# A minibinder for a Rhabditomorpha gamma-glutamylcyclotransferase family protein

Target sequence: MGEKFKVFVYGTLKTGEPNYKVLSETDGEYRFISSGTTVEKFPLVVGTKYNIPFLLDDAGNGNNIEGEMYEVCEKKLKVLDELEAYPTLYDRKKVEIKLPSGTTETAFIYLLKSWRPDLLSTSSEMMTNYSSLGAHGRPYVDSENLTNENEMYEAM

Starting binder: RRRRRSYSRRRRLRLLFHRFLIFLQVEYDEDDEEEEELREEFEEALKNGDDDELEDKYYELFYRYFP

Folding the sequences together gives this model.
Amino acid sequence: MGEKFKVFVYGTLKTGEPNYKVLSETDGEYRFISSGTTVEKFPLVVGTKYNIPFLLDDAGNGNNIEGEMYEVCEKKLKVLDELEAYPTLYDRKKVEIKLPSGTTETAFIYLLKSWRPDLLSTSSEMMTNYSSLGAHGRPYVDSENLTNENEMYEAM
Amino acid sequence: RRRRRSYSRRRRLRLLFHRFLIFLQVEYDEDDEEEEELREEFEEALKNGDDDELEDKYYELFYRYFP
């Protein structure tokens, strides 16, 4: 069939998180492979007034990050690249993921490649596992809620 | 065009734009006034343009910072 790519998601794209619909409702094939944990440590925080989970490209700091690995077709990968604004805003890198089976697999992950020095001091504590309704107390602010009350966004 | 797709093109563009604004705040130290000006340009296109015009506006704003 067509070429497939493994992508590891750790934030709002995970099952049960606010942007899972990007995987499930956009064009292209996707399949859940497994939960997993990054072999390398990365900082994962919730920041800005929009409560965005940021995984920072600072390997060796923070925690081993829990998430979900998906297999996606090329069309779906292009959708994800566009939404993460790769390669301009986020970088996309291959990282090692340890699976519950004990094996290790390589997958793409999106990381914030640069940030202001004060990001961490204005964000949540570093975490291992993101949930929008998690203990950080900073629920994700959906882009539709930023425009709340204005029906023009739903007329299409 | 499409009316009842569960994930519309305009919804996608709005998500992209808000992600773009957020990254400008975390990477470029844009203040609230700069953010509001960008929002106003995008919102005007959202009100007045079709999907192609809105997409063109998104990329115009994006490439202003990332040529």

All structures and binding effects described here are computed, not measured.

## Helix 1 and the target's Y50 and R116

Here E27I raises predicted binding. The glutamate, late in the binder's first helix, lies against target S114, whereas isoleucine only grazes L89, S114, W115 and R116. The contacts explain little, though this partly nonpolar patch may prefer an uncharged neighbour. The change enters the working design.

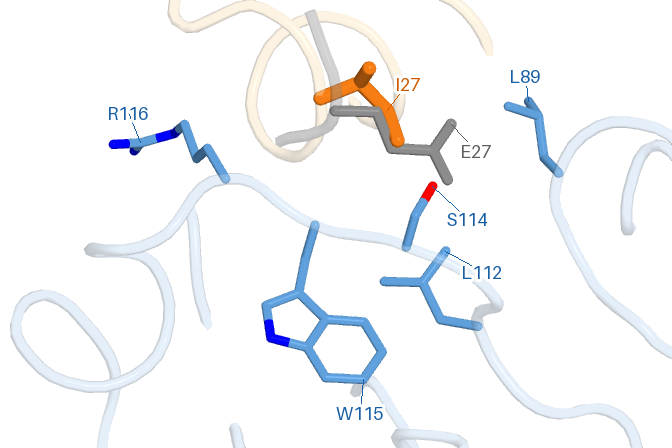
E27I near target L89, S114, W115 and R116, with the old side chain gray, the new one orange and target residues blue. The close-ups each come from a single predicted structure, whose polar contacts are dashed; the text counts only contacts that most of the models share.

R19Q, L21F and R39I leave the modelled hold on the target far looser. Binder R19 gives up a salt bridge to target E84 and a hydrogen bond to the L83 backbone. F21 meets target Y50 more fully than leucine does, but I39 loses the hydrogen bond to that tyrosine, and the pose shifts. The lost polar anchors are the likely cost.

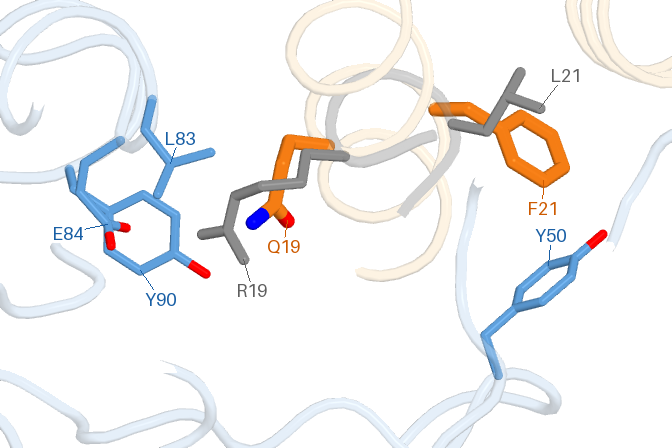
R19Q and L21F with target Y50, L83 and E84.

With L15Y, F23Y and F66L, the binder is predicted to bind less readily. Y15 extends from target L83 to N19 and V22, but binder R19 loses its grip on L83. Y23 keeps target L89 while losing E84 and Y90, and L66 hardly reaches L89. The blame cannot be divided.

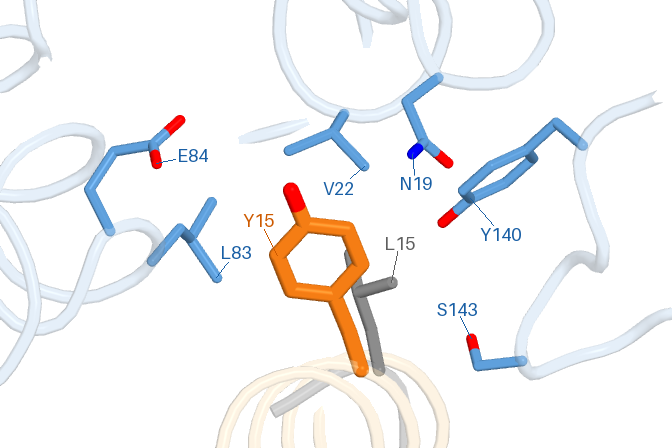
L15Y among target N19, V22 and L83.

R39M alone gives a computed loss in affinity. This helix 2 arginine hydrogen-bonds to target Y50 and lies against M156; methionine finds no stable partner. The binder shifts, and its L16 leaves target E82 and L83, suggesting that the arginine helps seat this design.

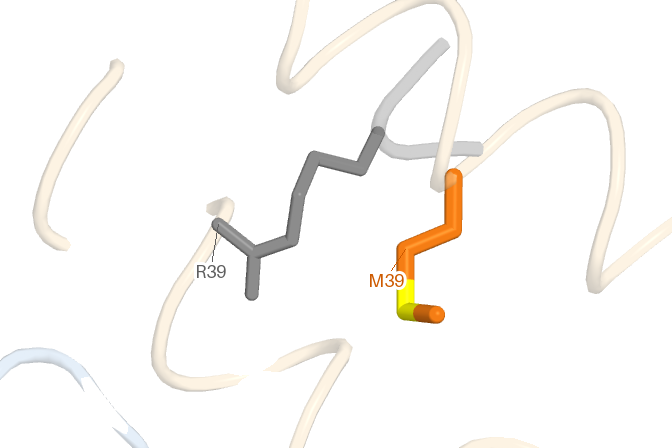
R39M, with the old binder overlaid on the new pose and no target residue near enough to draw.

## Around the target's E82 to L89

Predicted binding after Y59R remains comparable. On helix 3, a hydrogen bond to target E82 becomes a salt bridge, and binder E55 no longer sits close to that like charge. Either polar partner seems to suit E82, and the working design keeps tyrosine.

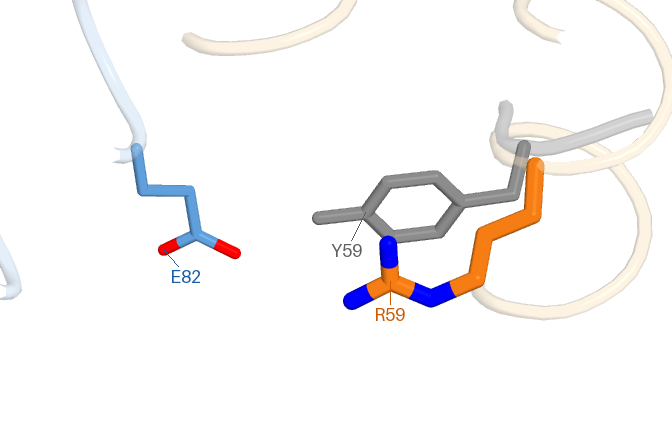
Y59R beside target E82.

The R19Y, F23H and Q25Y variant is expected to bind far worse. The original side chains engage target L83 and E84, L89 and Y90, and T48 and Y50. No reliable pose emerges for the variant, so new contacts cannot be read, though both designs that replace binder R19 have fared very badly.

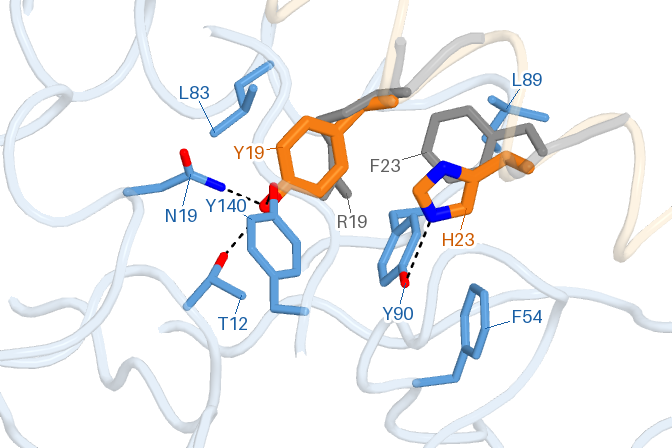
R19Y and F23H with target F54, L83, L89 and Y90.

## The contact face of helix 1

Here R11S, I22V and I27E lower predicted binding. Serine forfeits salt bridges to target E25 and E144, while valine keeps isoleucine's contacts with Y50, I52 and F54. E27 hydrogen-bonds to target S114, but it also reverses the earlier gain. That reversal and the lost bridges could both contribute.

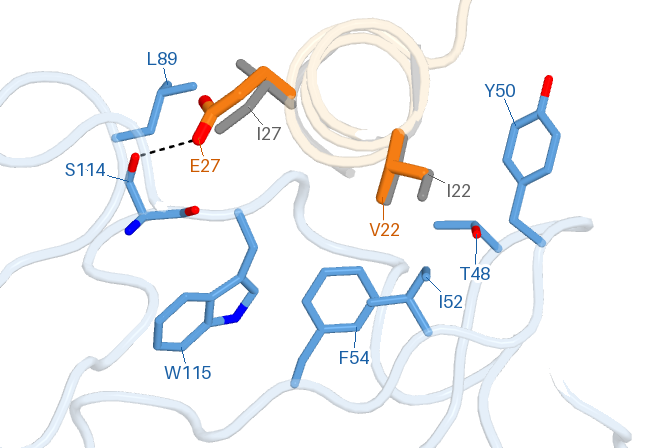
I22V and I27E with target Y50, I52, F54 and S114.

L15F, R39Q and F62L leave the computed hold looser. Like tyrosine, F15 reaches target N19 and V22 while binder R19 loses its packing on L83, so a ring here may crowd its neighbour. Q39 also loses target Y50, and L62 loses A85.

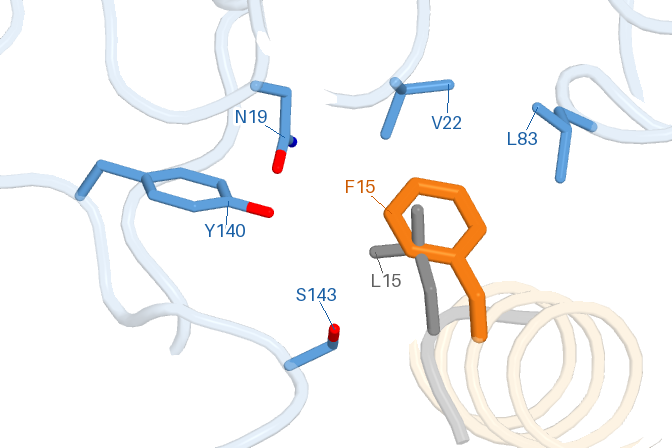
L15F among target N19, V22 and L83.

With R4Y, I22A and E43F, the binder is expected to bind more readily. Position 4 has no lasting contact either way. A22 keeps only target I52, giving up Y50 and F54, while F43 finds L146 where glutamate had no partner. Binder R14 gains a hydrogen bond to the target's S143 backbone, and binder H18 reaches V141. The smaller side chain may let helix 1 settle differently, but no change is isolated. All three are carried forward.

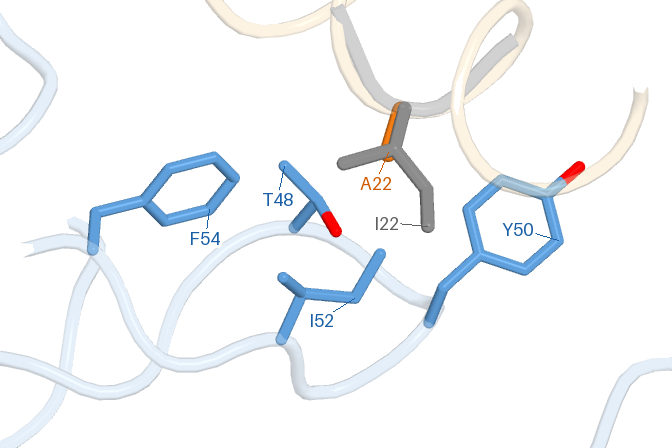
I22A facing target Y50, I52 and F54.

## The flanks of the interface

The variant with E36G, F43Y and F62I shows a predicted loss in affinity. Y43 leaves target L146 and only brushes T147, while I62 loses A85 and most of its contact with T88 and L89. Both nonpolar contacts thin out, and glycine, replacing a glutamate that scarcely meets the target, may destabilize helix 2.

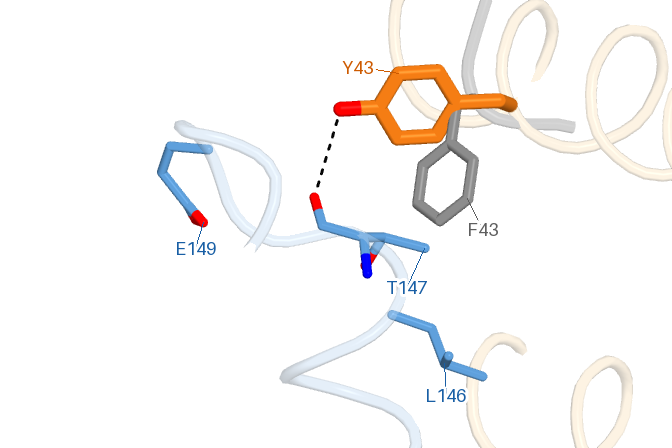
F43Y near target L146, T147 and E149.

Modelled binding after R5K, L16R and E40Q stays much the same. Position 5 remains marginal and position 40 out of contact. R16 trades packing on target L83 for a salt bridge to E82, while binder Y59 loses its hydrogen bond there. These effects may cancel, and the working design stands.

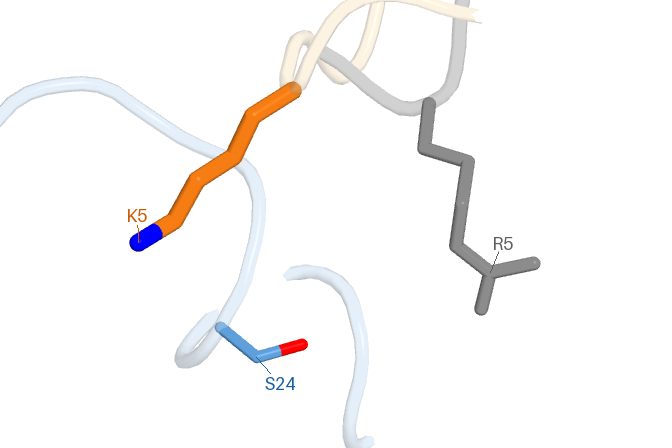
R5K near target S24, with the old binder overlaid on the new pose.

The L21A, E34H and E35L variant is predicted to bind worse. Position 34 stays off the target, but A21 largely lets go of target Y50, and L35 can make neither glutamate's salt bridge to K49 nor its hydrogen bond to Y50. Losing support for that loop from both helices is a plausible cause.

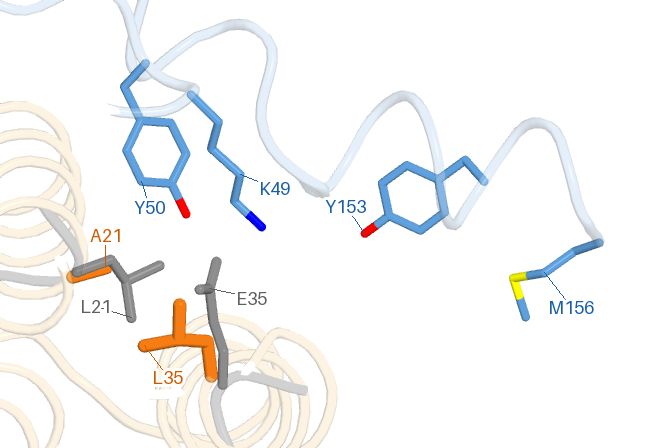
E35L and L21A around target K49 and Y50.

## Helix 1 at the target's L83, helix 2 at K49

Here R5K, L15F and E33D lower predicted binding. Neither K5 nor D33 holds the target. F15 trades target N19 for V22, binder H18 moves from V141 to Y140, and binder R19 again loses its packing on L83. This strengthens the suspicion that position 15 has little room for a ring.

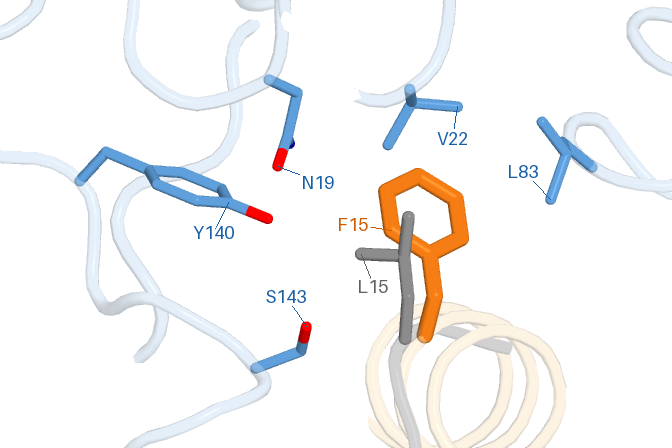
L15F with target N19, V22, L83 and Y140.

R3Y, R12F and F23A leave the modelled hold tighter. Position 3 stays out of contact. Replacing an arginine paired with target E82, F12 spreads over V79, E82 and L83, and binder R9 takes over the salt bridge. A23 retains target L89 but gives up F54 and Y90. All three join the working design.

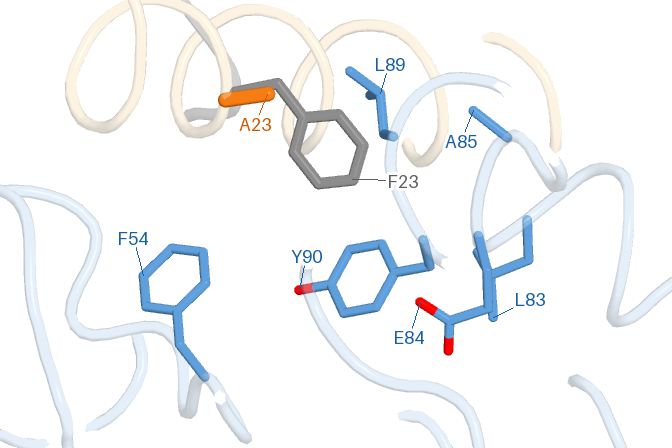
F23A near target F54, L89 and Y90.

With Y28L, R39M and L46E, the binder is predicted to bind as before, and none is kept. Position 28 still just grazes target R116, and position 46 has no partner. In the working design, R39 no longer bonds to target Y50 and sits near the like-charged K49, which may be why methionine, brushing M152, now seems tolerated.

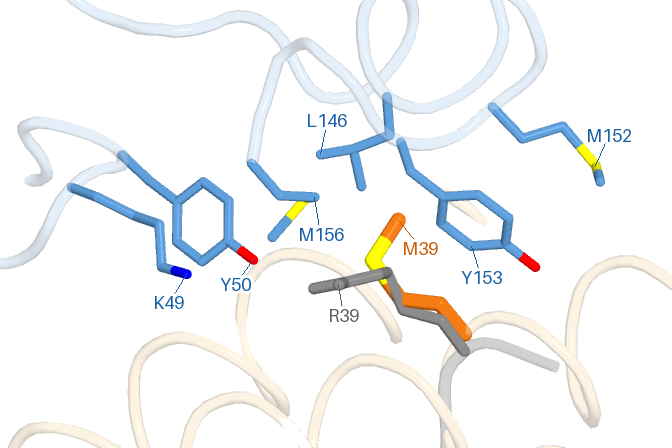
R39M with target K49, Y50 and M152.

The reversion F12R gives a computed loss in affinity. Arginine regains its salt bridge to target E82, but the packing on V79 and L83 goes, as does binder R9's bridge. This isolates a benefit of F12, probably from covering nonpolar surface while R9 satisfies the charge.

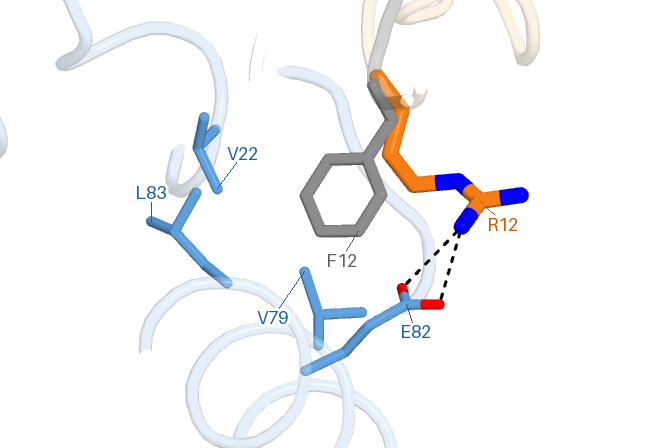
F12R with target V79, E82 and L83.

## The interface as a whole

The best design carries R3Y, R4Y, R12F, I22A, F23A, E27I and E43F. It is predicted to bind far better than the start, with a confidently modelled interface.

Final binder: RRYYRSYSRRRFLRLLFHRFLAALQVIYDEDDEEEEELREEFFEALKNGDDDELEDKYYELFYRYFP

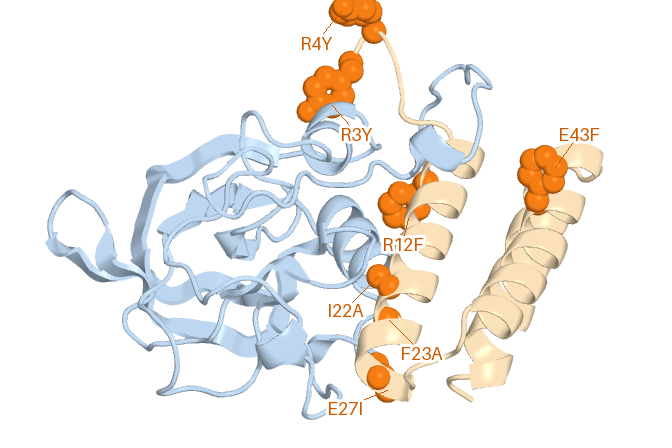
The final complex, with the target pale blue, the binder pale orange and side chains that differ from the start as orange spheres.

The predictions favor a first helix that covers the target's V79 and L83 with binder F12, L15 and L16, flanked by arginines: R9 for target E82, R19 for E84 and the L83 backbone, and R11 and R14 for E144. Further along, alanines suffice at binder positions 22 and 23, and isoleucine is preferred to glutamate at 27. Binder V26 and D29 hold target R116 throughout, though neither is tested.

On the flanks, the predictions favor binder L21 and E35 at the target's K49 and Y50, F43 near L146 and T147, and F62 and F66 over T88 and L89. Binder position 59 accepts tyrosine or arginine, and the value of R39 appears to depend on whether it reaches target Y50.

They disfavor arginine at binder position 12 and glutamate at 27, each tested alone. From grouped changes only, they also argue against replacing R19, placing a ring at 15, shrinking F62 or removing the acid at 35.